# An antibody Fv against a PaaI family thioesterase

The target was a PaaI family thioesterase from Eggerthellaceae. The site was a surface of β-strands and adjoining loops, where valines and a leucine lay among several acidic side chains and two arginines.

Target sequence: MALTDLLGIEVVSEGAERAEAAMPVTPDLHQPFGFLHGGATIALLETVASVGAGCRADFDRERPFGVDVHVRHRKSAQEGTLHAVAELDREEPSRAGGRKQFWNVVATDDAGDVVSEGVVVTKIVSLERLAEKERERAAARSEPA

Starting Fv: VH: EVKLVESEGGLVQPGSSMKFSCTASGFTFSDYGMAWVRQVPGKGLEWVANIRRSGDLTDYLDSLKSRFIISRDNAKNILYLQMSSLKSEDTATYYCARSTIIRGFDYWGQGTTLTVSS VL: DIVMTQSQKFMSTSVGDRVSVTCKASQNIYNRLAWYQQKPGQSPKALIYSASRRQSGVPDRFTGSGSGTDFTLTINNVQSEDLAYFCQQYYSSLVTFGGGTKLEIK

Here is the predicted structure of the unmutated complex.
Amino acid sequence: MALTDLLGIEVVSEGAERAEAAMPVTPDLHQPFGFLHGGATIALLETVASVGAGCRADFDRERPFGVDVHVRHRKSAQEGTLHAVAELDREEPSRAGGRKQFWNVVATDDAGDVVSEGVVVTKIVSLERLAEKERERAAARSEPA
Amino acid sequence: EVKLVESEGGLVQPGSSMKFSCTASGFTFSDYGMAWVRQVPGKGLEWVANIRRSGDLTDYLDSLKSRFIISRDNAKNILYLQMSSLKSEDTATYYCARSTIIRGFDYWGQGTTLTVSS
Amino acid sequence: DIVMTQSQKFMSTSVGDRVSVTCKASQNIYNRLAWYQQKPGQSPKALIYSASRRQSGVPDRFTGSGSGTDFTLTINNVQSEDLAYFCQQYYSSLVTFGGGTKLEIK
């Protein structure tokens, strides 16, 4: 069972420059004092950015990955639904190969108040490059001390 | 205080080019997307273009994308609209607006008028 | 191509009245709808975002409602002056506005 299923995350819309998702705030997602765990909100925001990154990747040749998450929590939540948006700000070549996407992300509650916001960075890497990295790691593991 | 101030408008002939600027103050300019919206006198609002925080991504009204270029200089806090091959139907008041992901266009400039007339 | 329709171009009303301005989207836009007020000779002013949330400094006599395709701006205690109200979707990056509704105060 995927993490998104365990959290109840539902994709609302997909796009290469904008994606939206929702997550019900259930008791299973609460921290011990009855408020939504901030980690669940971060997972929602990374998920919505990853949906957008997936729309930019040709899965026959490449794969998207999360790289960085920088999120500020603005408001607590106890119930209802969180609504998340990722909007692409830019895409840049990566120094290590591939390309990075910088997603502005926002989660709001049913009242429209910002619960959390920030930036998620994703990276799209070719299958060829991933295979090269695996060979490098295997070589490093077998080198004598 | 958030302020958006458009450059002076003008009267130009069809086929001419013109560039508007919008100077922003009272907020961190590079934290916000920006937009241009225009209005023919006595008529409704028409969105022209959007630009992301970095300036790398833009969206245009489809009929304008071949003639209009939105850009920004985050070091100077200035938004631009370069307009070329101007037509009489481009006659309008042009507004600079601050764009947000969830709050729409929350602040607007006072507007600047372009008149395209032979 | 999300079309926003404000079916009433003009609405007659009186100072102190309660009036409702409607806006219809050609497809589901969830709550990604904003309302703007424009006074004669002035730039638009943001009133409502996310269909029902008031912008900072907007009085509570302005109330937004609706979701999906049907949206309403309710104005209590209408004040004297010719005013225009525009809806706007921002569900798509290709932003569109309604044609506007002008209040004519008797």

All structures and binding outcomes here were predicted by computation, and none was measured. Numbering is sequential along each chain and follows no antibody scheme. Binder residues carry VH or VL, and residues without a chain label belong to the target.

## The edge of CDR-L1

The first step was VL Y30N, and its predicted binding surpassed that of the starting design. The tyrosine had rested against target V12, whereas the asparagine only grazed V12 and E20. Framework residue VL Y49 also gained a hydrogen bond to the G112 backbone, so the smaller side chain may have let VL settle differently. This variant became the current lead.

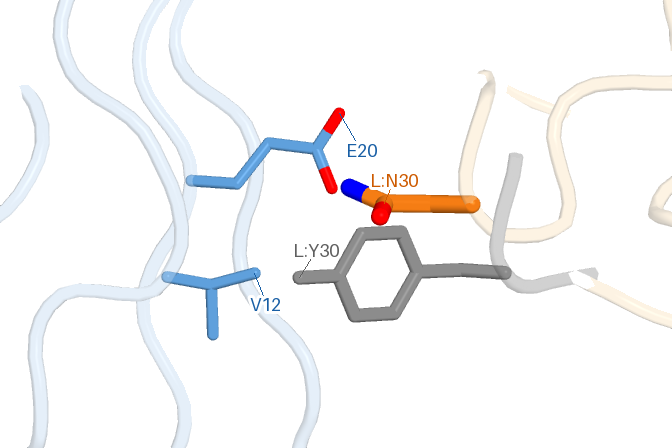
VL Y30N beside target V12 and E20, with the old side chain in gray, the new one in orange and target residues in blue. Here and below, any dashes link polar atoms that lie close in one sampled model; the text counts only contacts that most of the models share.

When VL N31R was introduced into the current lead, predicted binding held steady. Neither side chain made a lasting contact with the target, which probably explained the indifference. The change was set aside.

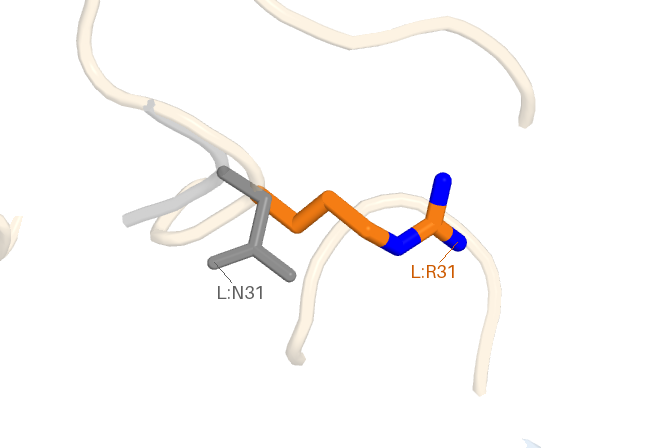
VL N31R, with no target residue near enough to be drawn.

## CDR-H2, the VL framework and CDR-L3

In the VH D56K variant, the modeled interaction was greatly weakened. The CDR-H2 aspartate had lain against R90, close to the like charge of E92. With lysine, the Fv could not be placed reliably, perhaps because a long, positive side chain was unwelcome beside R90.

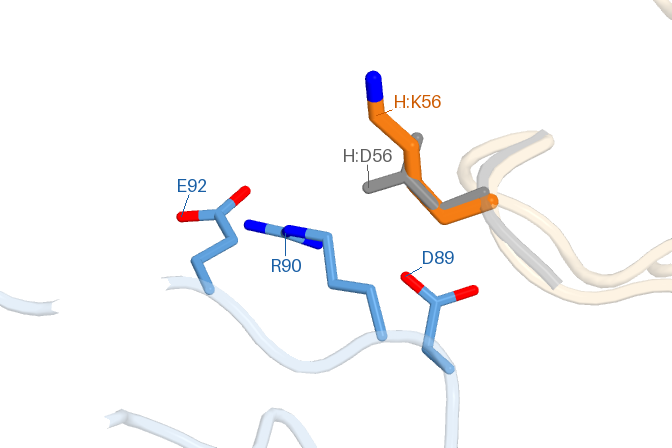
VH D56K with target D89, R90 and E92.

Predicted binding by VH L57F + VL Y49I trailed far behind that of the current lead. The leucine had fitted against L88 and D89, and the tyrosine had hydrogen-bonded to the G112 backbone. No dependable pose emerged. Crowding by the phenyl ring or loss of the tyrosine's bond could have been responsible.

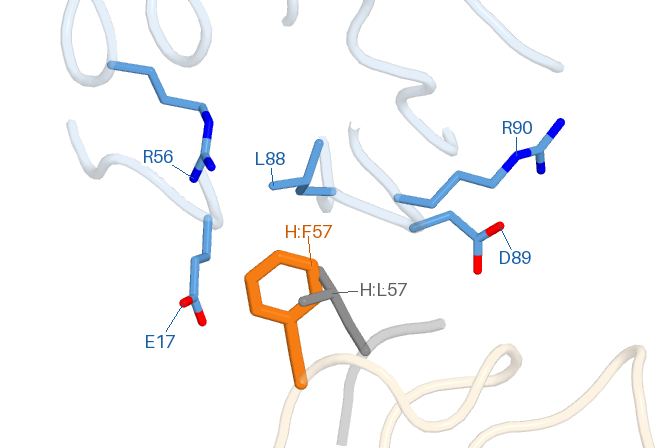
VH L57F with target E17, R56, L88, D89 and R90.

When VL N31R + VL Y91F was introduced, predicted binding improved. In CDR-L3, the tyrosine had only brushed R18, while the phenylalanine settled against S13. VL R31 still found no steady partner, and VL Y49 lost its bond to G112. Since VL N31R alone had been neutral, removing the hydroxyl at VL 91 was the likelier cause. Both changes entered the current lead.

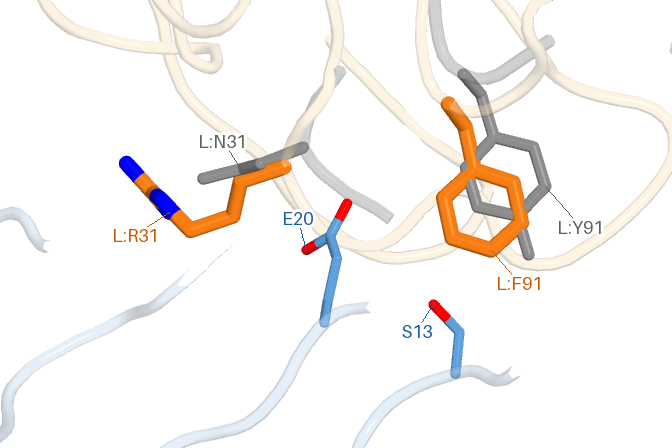
VL Y91F + VL N31R with target S13 and E20.

In the VH D56A variant, the computed interaction was strengthened. Alanine kept the contact with R90 and removed the negative charge near E92. Together with the lysine result, this suggested that a small, neutral residue suited a spot flanked by both charges. The change was carried forward.

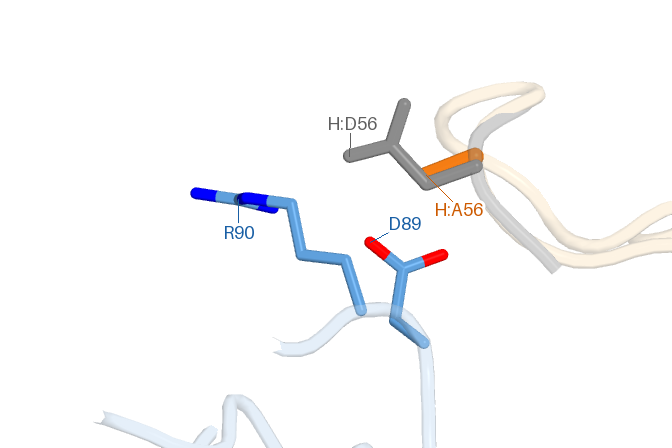
VH D56A with target D89 and R90.

## CDR-H2 and the strand around D89

Predicted binding by VH R52Q fell far short of the current lead's. The arginine had formed a salt bridge with E17, lain along E87 and D89, and donated a hydrogen bond to the L88 backbone. Glutamine gave no reliable pose, presumably lacking the charge and reach to span this acidic patch.

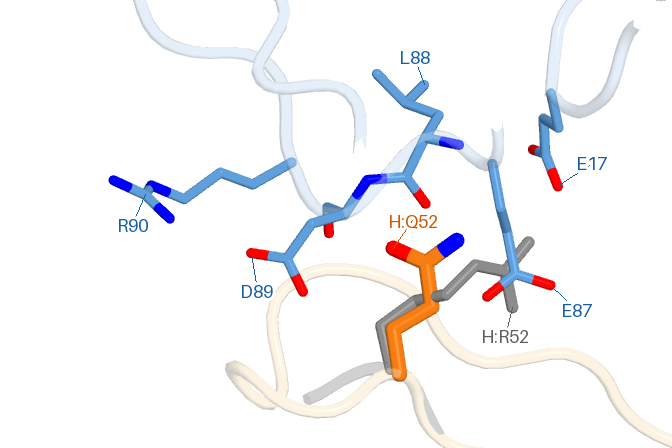
VH R52Q laid onto the earlier pose, with target E17, E87, L88, D89 and R90.

With VH S54R + VL R53S, predicted binding declined sharply. VH S54 had hydrogen-bonded to D89 through both backbone and side chain. VL R53, in CDR-L2, had bonded to the D110 backbone and rested on A111. The variant had no trustworthy placement, and the effects of the two changes could not be separated.

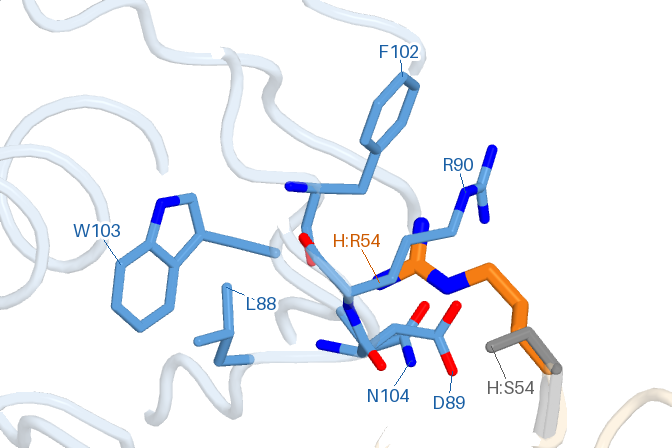
VH S54R laid onto the earlier pose, with target L88, D89, R90, F102, W103 and N104.

In the VH S54Y variant, the modeled interaction was much weaker. This single change replaced the serine bonded to D89 and left no convincing pose. Tyrosine also has a hydroxyl, but its bulky ring probably held that group too far out to serve the same purpose.

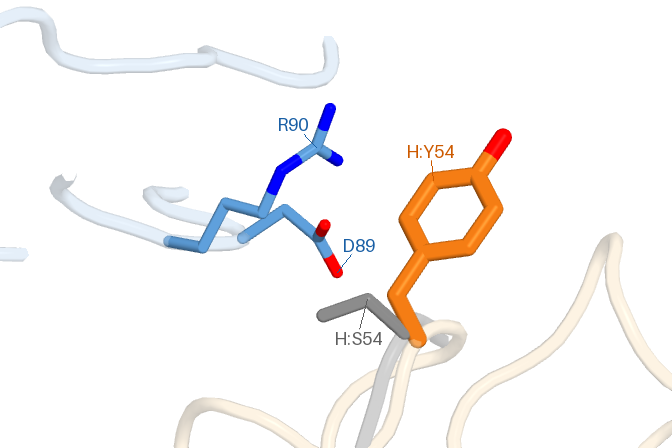
VH S54Y laid onto the earlier pose, with target D89 and R90.

Computed binding by VH R52H + VH R53Q lagged far behind that of the current lead. VH R52 had supplied the E17 salt bridge, while VH R53 had touched N104 and bonded to D89 through its backbone. The complex could not be modeled with confidence. Losing VH R52 might have sufficed, so the need for arginine at VH 53 remained unsettled.

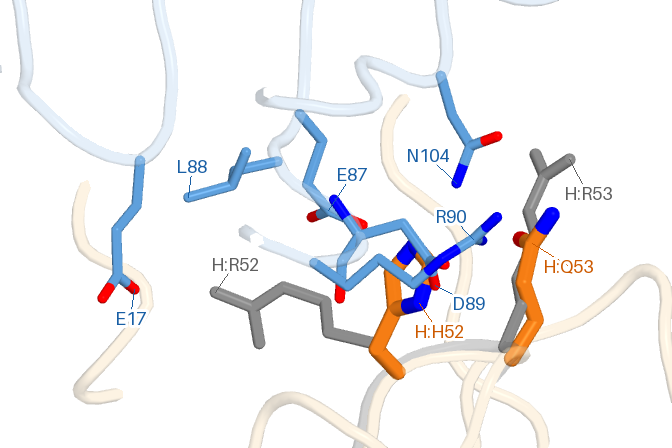
VH R52H + VH R53Q laid onto the earlier pose, with target E17, E87, L88, D89, R90 and N104.

When VH L57R was introduced, predicted binding dropped steeply. Leucine had covered L88, D89 and R90, and arginine yielded no credible pose. A compact hydrophobic side chain seemed to suit this stretch better than a long one that brought positive charge toward R90.

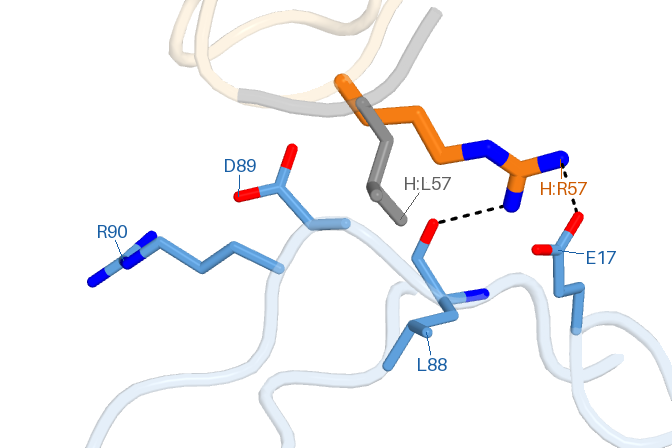
VH L57R with target E17, L88, D89 and R90.

## CDR-L1 at E20 and CDR-L2 at the A111 loop

In the VL R32S variant, the predicted interaction was weakened. The arginine had pressed against E20 and formed a salt bridge with it, despite the nearby positive charge of R18. Serine made only a hydrogen bond to E20. The ion pair and packing were apparently worth more than relief from that repulsion.

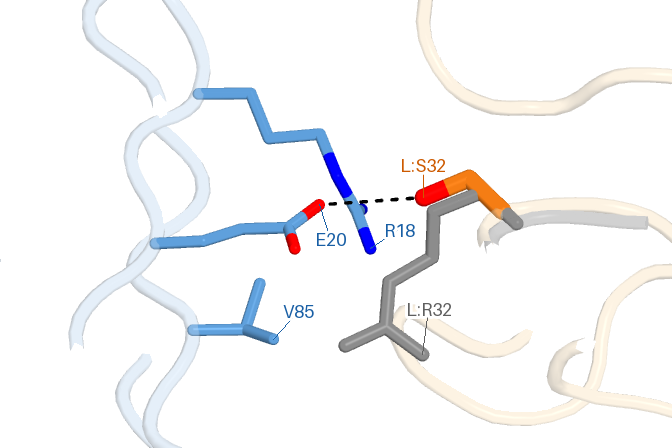
VL R32S with target R18, E20 and V85.

Predicted binding by VL R53N resembled that of the current lead. The arginine's contacts with D110 and A111 gave way to a hydrogen bond from asparagine to the A111 backbone, and VL Y49 regained its bond to G112. The loop's backbone appeared to accept either arrangement. The current lead kept its arginine.

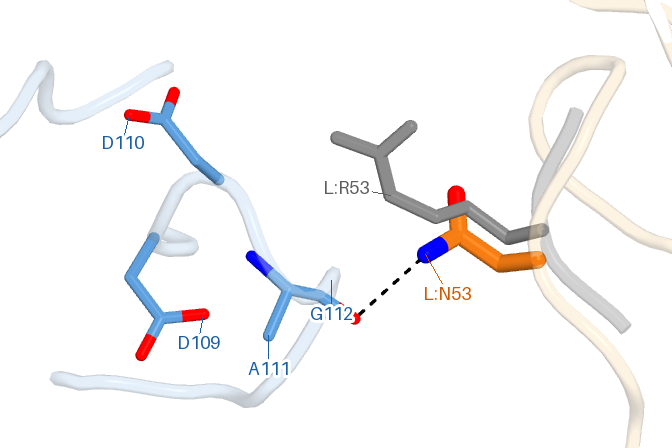
VL R53N with target D109, D110, A111 and G112.

When VL R32K + VL R53I was introduced, modeled binding declined greatly. The Fv took a different pose, in which the lysine bonded to T81 and lay against D110 instead of pairing with E20. The isoleucine, whose side chain cannot form hydrogen bonds, had no steady contact. Either change could have driven the move.

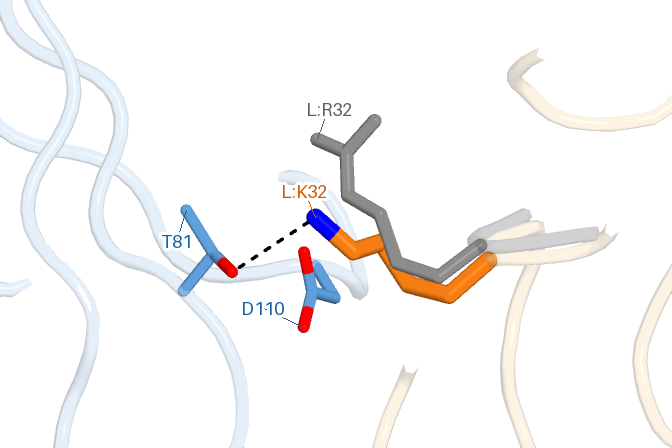
VL R32K with target T81 and D110, the old binder laid onto the new pose.

In the VL N30D + VL R53K variant, the computed interaction was severely weakened. The asparagine had skimmed V12 and S13, whereas aspartate put a like charge near E20. Lysine lost the arginine's bond to D110 and scarcely reached A111. The pose shifted, parting VH L57 from R90 and VL F91 from S13, and breaking a bond from the VH I101 backbone to R18. Repulsion by E20 was a plausible cause, but neither change was tested alone.

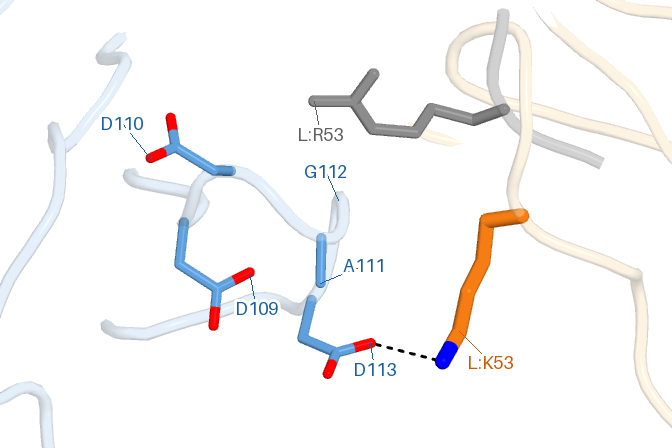
VL R53K with target D109, D110, A111, G112 and D113.

## CDR-H2 and CDR-L3

Predicted binding by VH S54K + VL Y90L trailed the current lead's by a wide margin. The serine had bonded to D89, while the CDR-L3 tyrosine had made only glancing contact with R18. No reliable pose was found. The result fitted the other large replacements at VH 54, although the leucine may have contributed.

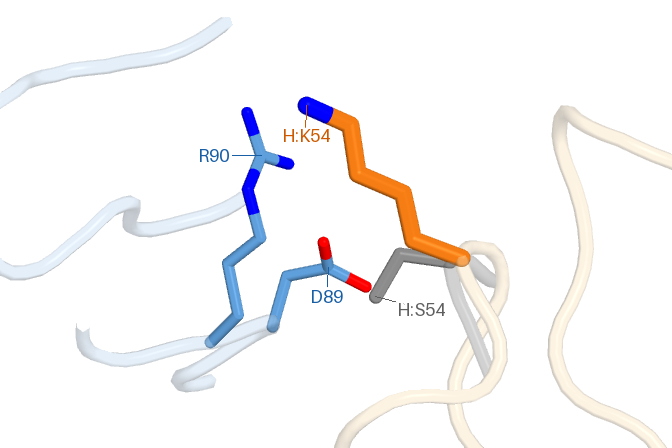
VH S54K laid onto the earlier pose, with target D89 and R90.

When VL F91Y restored the original tyrosine, predicted binding declined sharply. Packing against S13 was replaced by a hydrogen bond from the tyrosine's backbone to R18. VL R53 gained contact with G112, but VH L57 lost R90. This step isolated the preference for phenylalanine, though the contacts did not fully explain why one hydroxyl cost so much.

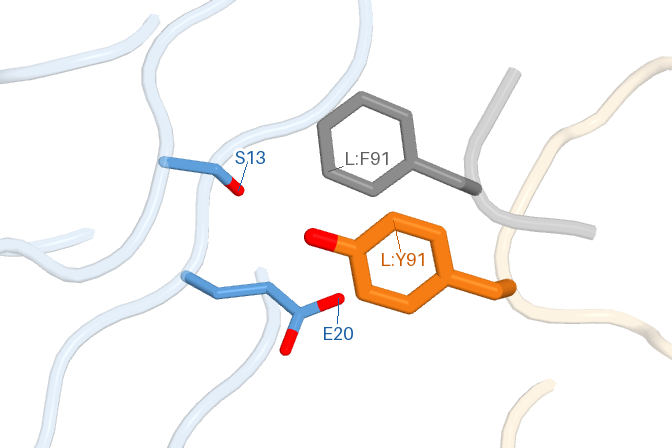
VL F91Y with target S13 and E20.

## The whole interface

The best design was VH D56A + VL Y30N + VL N31R + VL Y91F. Its predicted binding far surpassed that of the starting Fv, and its interface was modeled with moderate confidence.

Final Fv: VH: EVKLVESEGGLVQPGSSMKFSCTASGFTFSDYGMAWVRQVPGKGLEWVANIRRSGALTDYLDSLKSRFIISRDNAKNILYLQMSSLKSEDTATYYCARSTIIRGFDYWGQGTTLTVSS VL: DIVMTQSQKFMSTSVGDRVSVTCKASQNINRRLAWYQQKPGQSPKALIYSASRRQSGVPDRFTGSGSGTDFTLTINNVQSEDLAYFCQQYFSSLVTFGGGTKLEIK

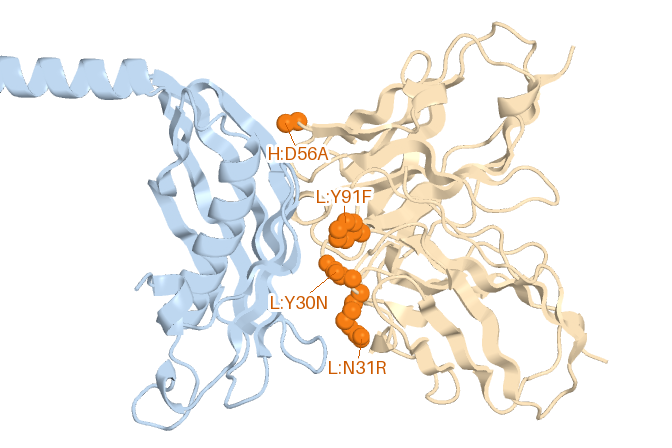
The final complex, with the target in pale blue, the binder in pale orange and side chains that differ from the start as orange spheres.

The predictions favored a CDR-H2 closely fitted to the strand from E87 to R90: arginine at VH 52 to pair with E17, a small hydrogen-bonding serine at VH 54 for D89, neutral alanine at VH 56 and leucine at VH 57. In CDR-H3, VH I101 and VH I102 covered the surface around V85 and V106, though neither was varied.

On VL, they favored arginine at 32 for E20, phenylalanine at 91 against S13 and uncharged asparagine at 30. Arginine and asparagine served about equally at VL 53, where both bonded to the target backbone, and at VL 31, which had no steady contact.

The predictions argued against bulky residues at VH 54, charge of either sign at VH 56, arginine at VH 57, tyrosine at VL 91 and giving up either salt bridge. On weaker evidence from paired changes, they also disfavored an aromatic ring at VH 57, an acid at VL 30 and a nonpolar side chain at VL 53.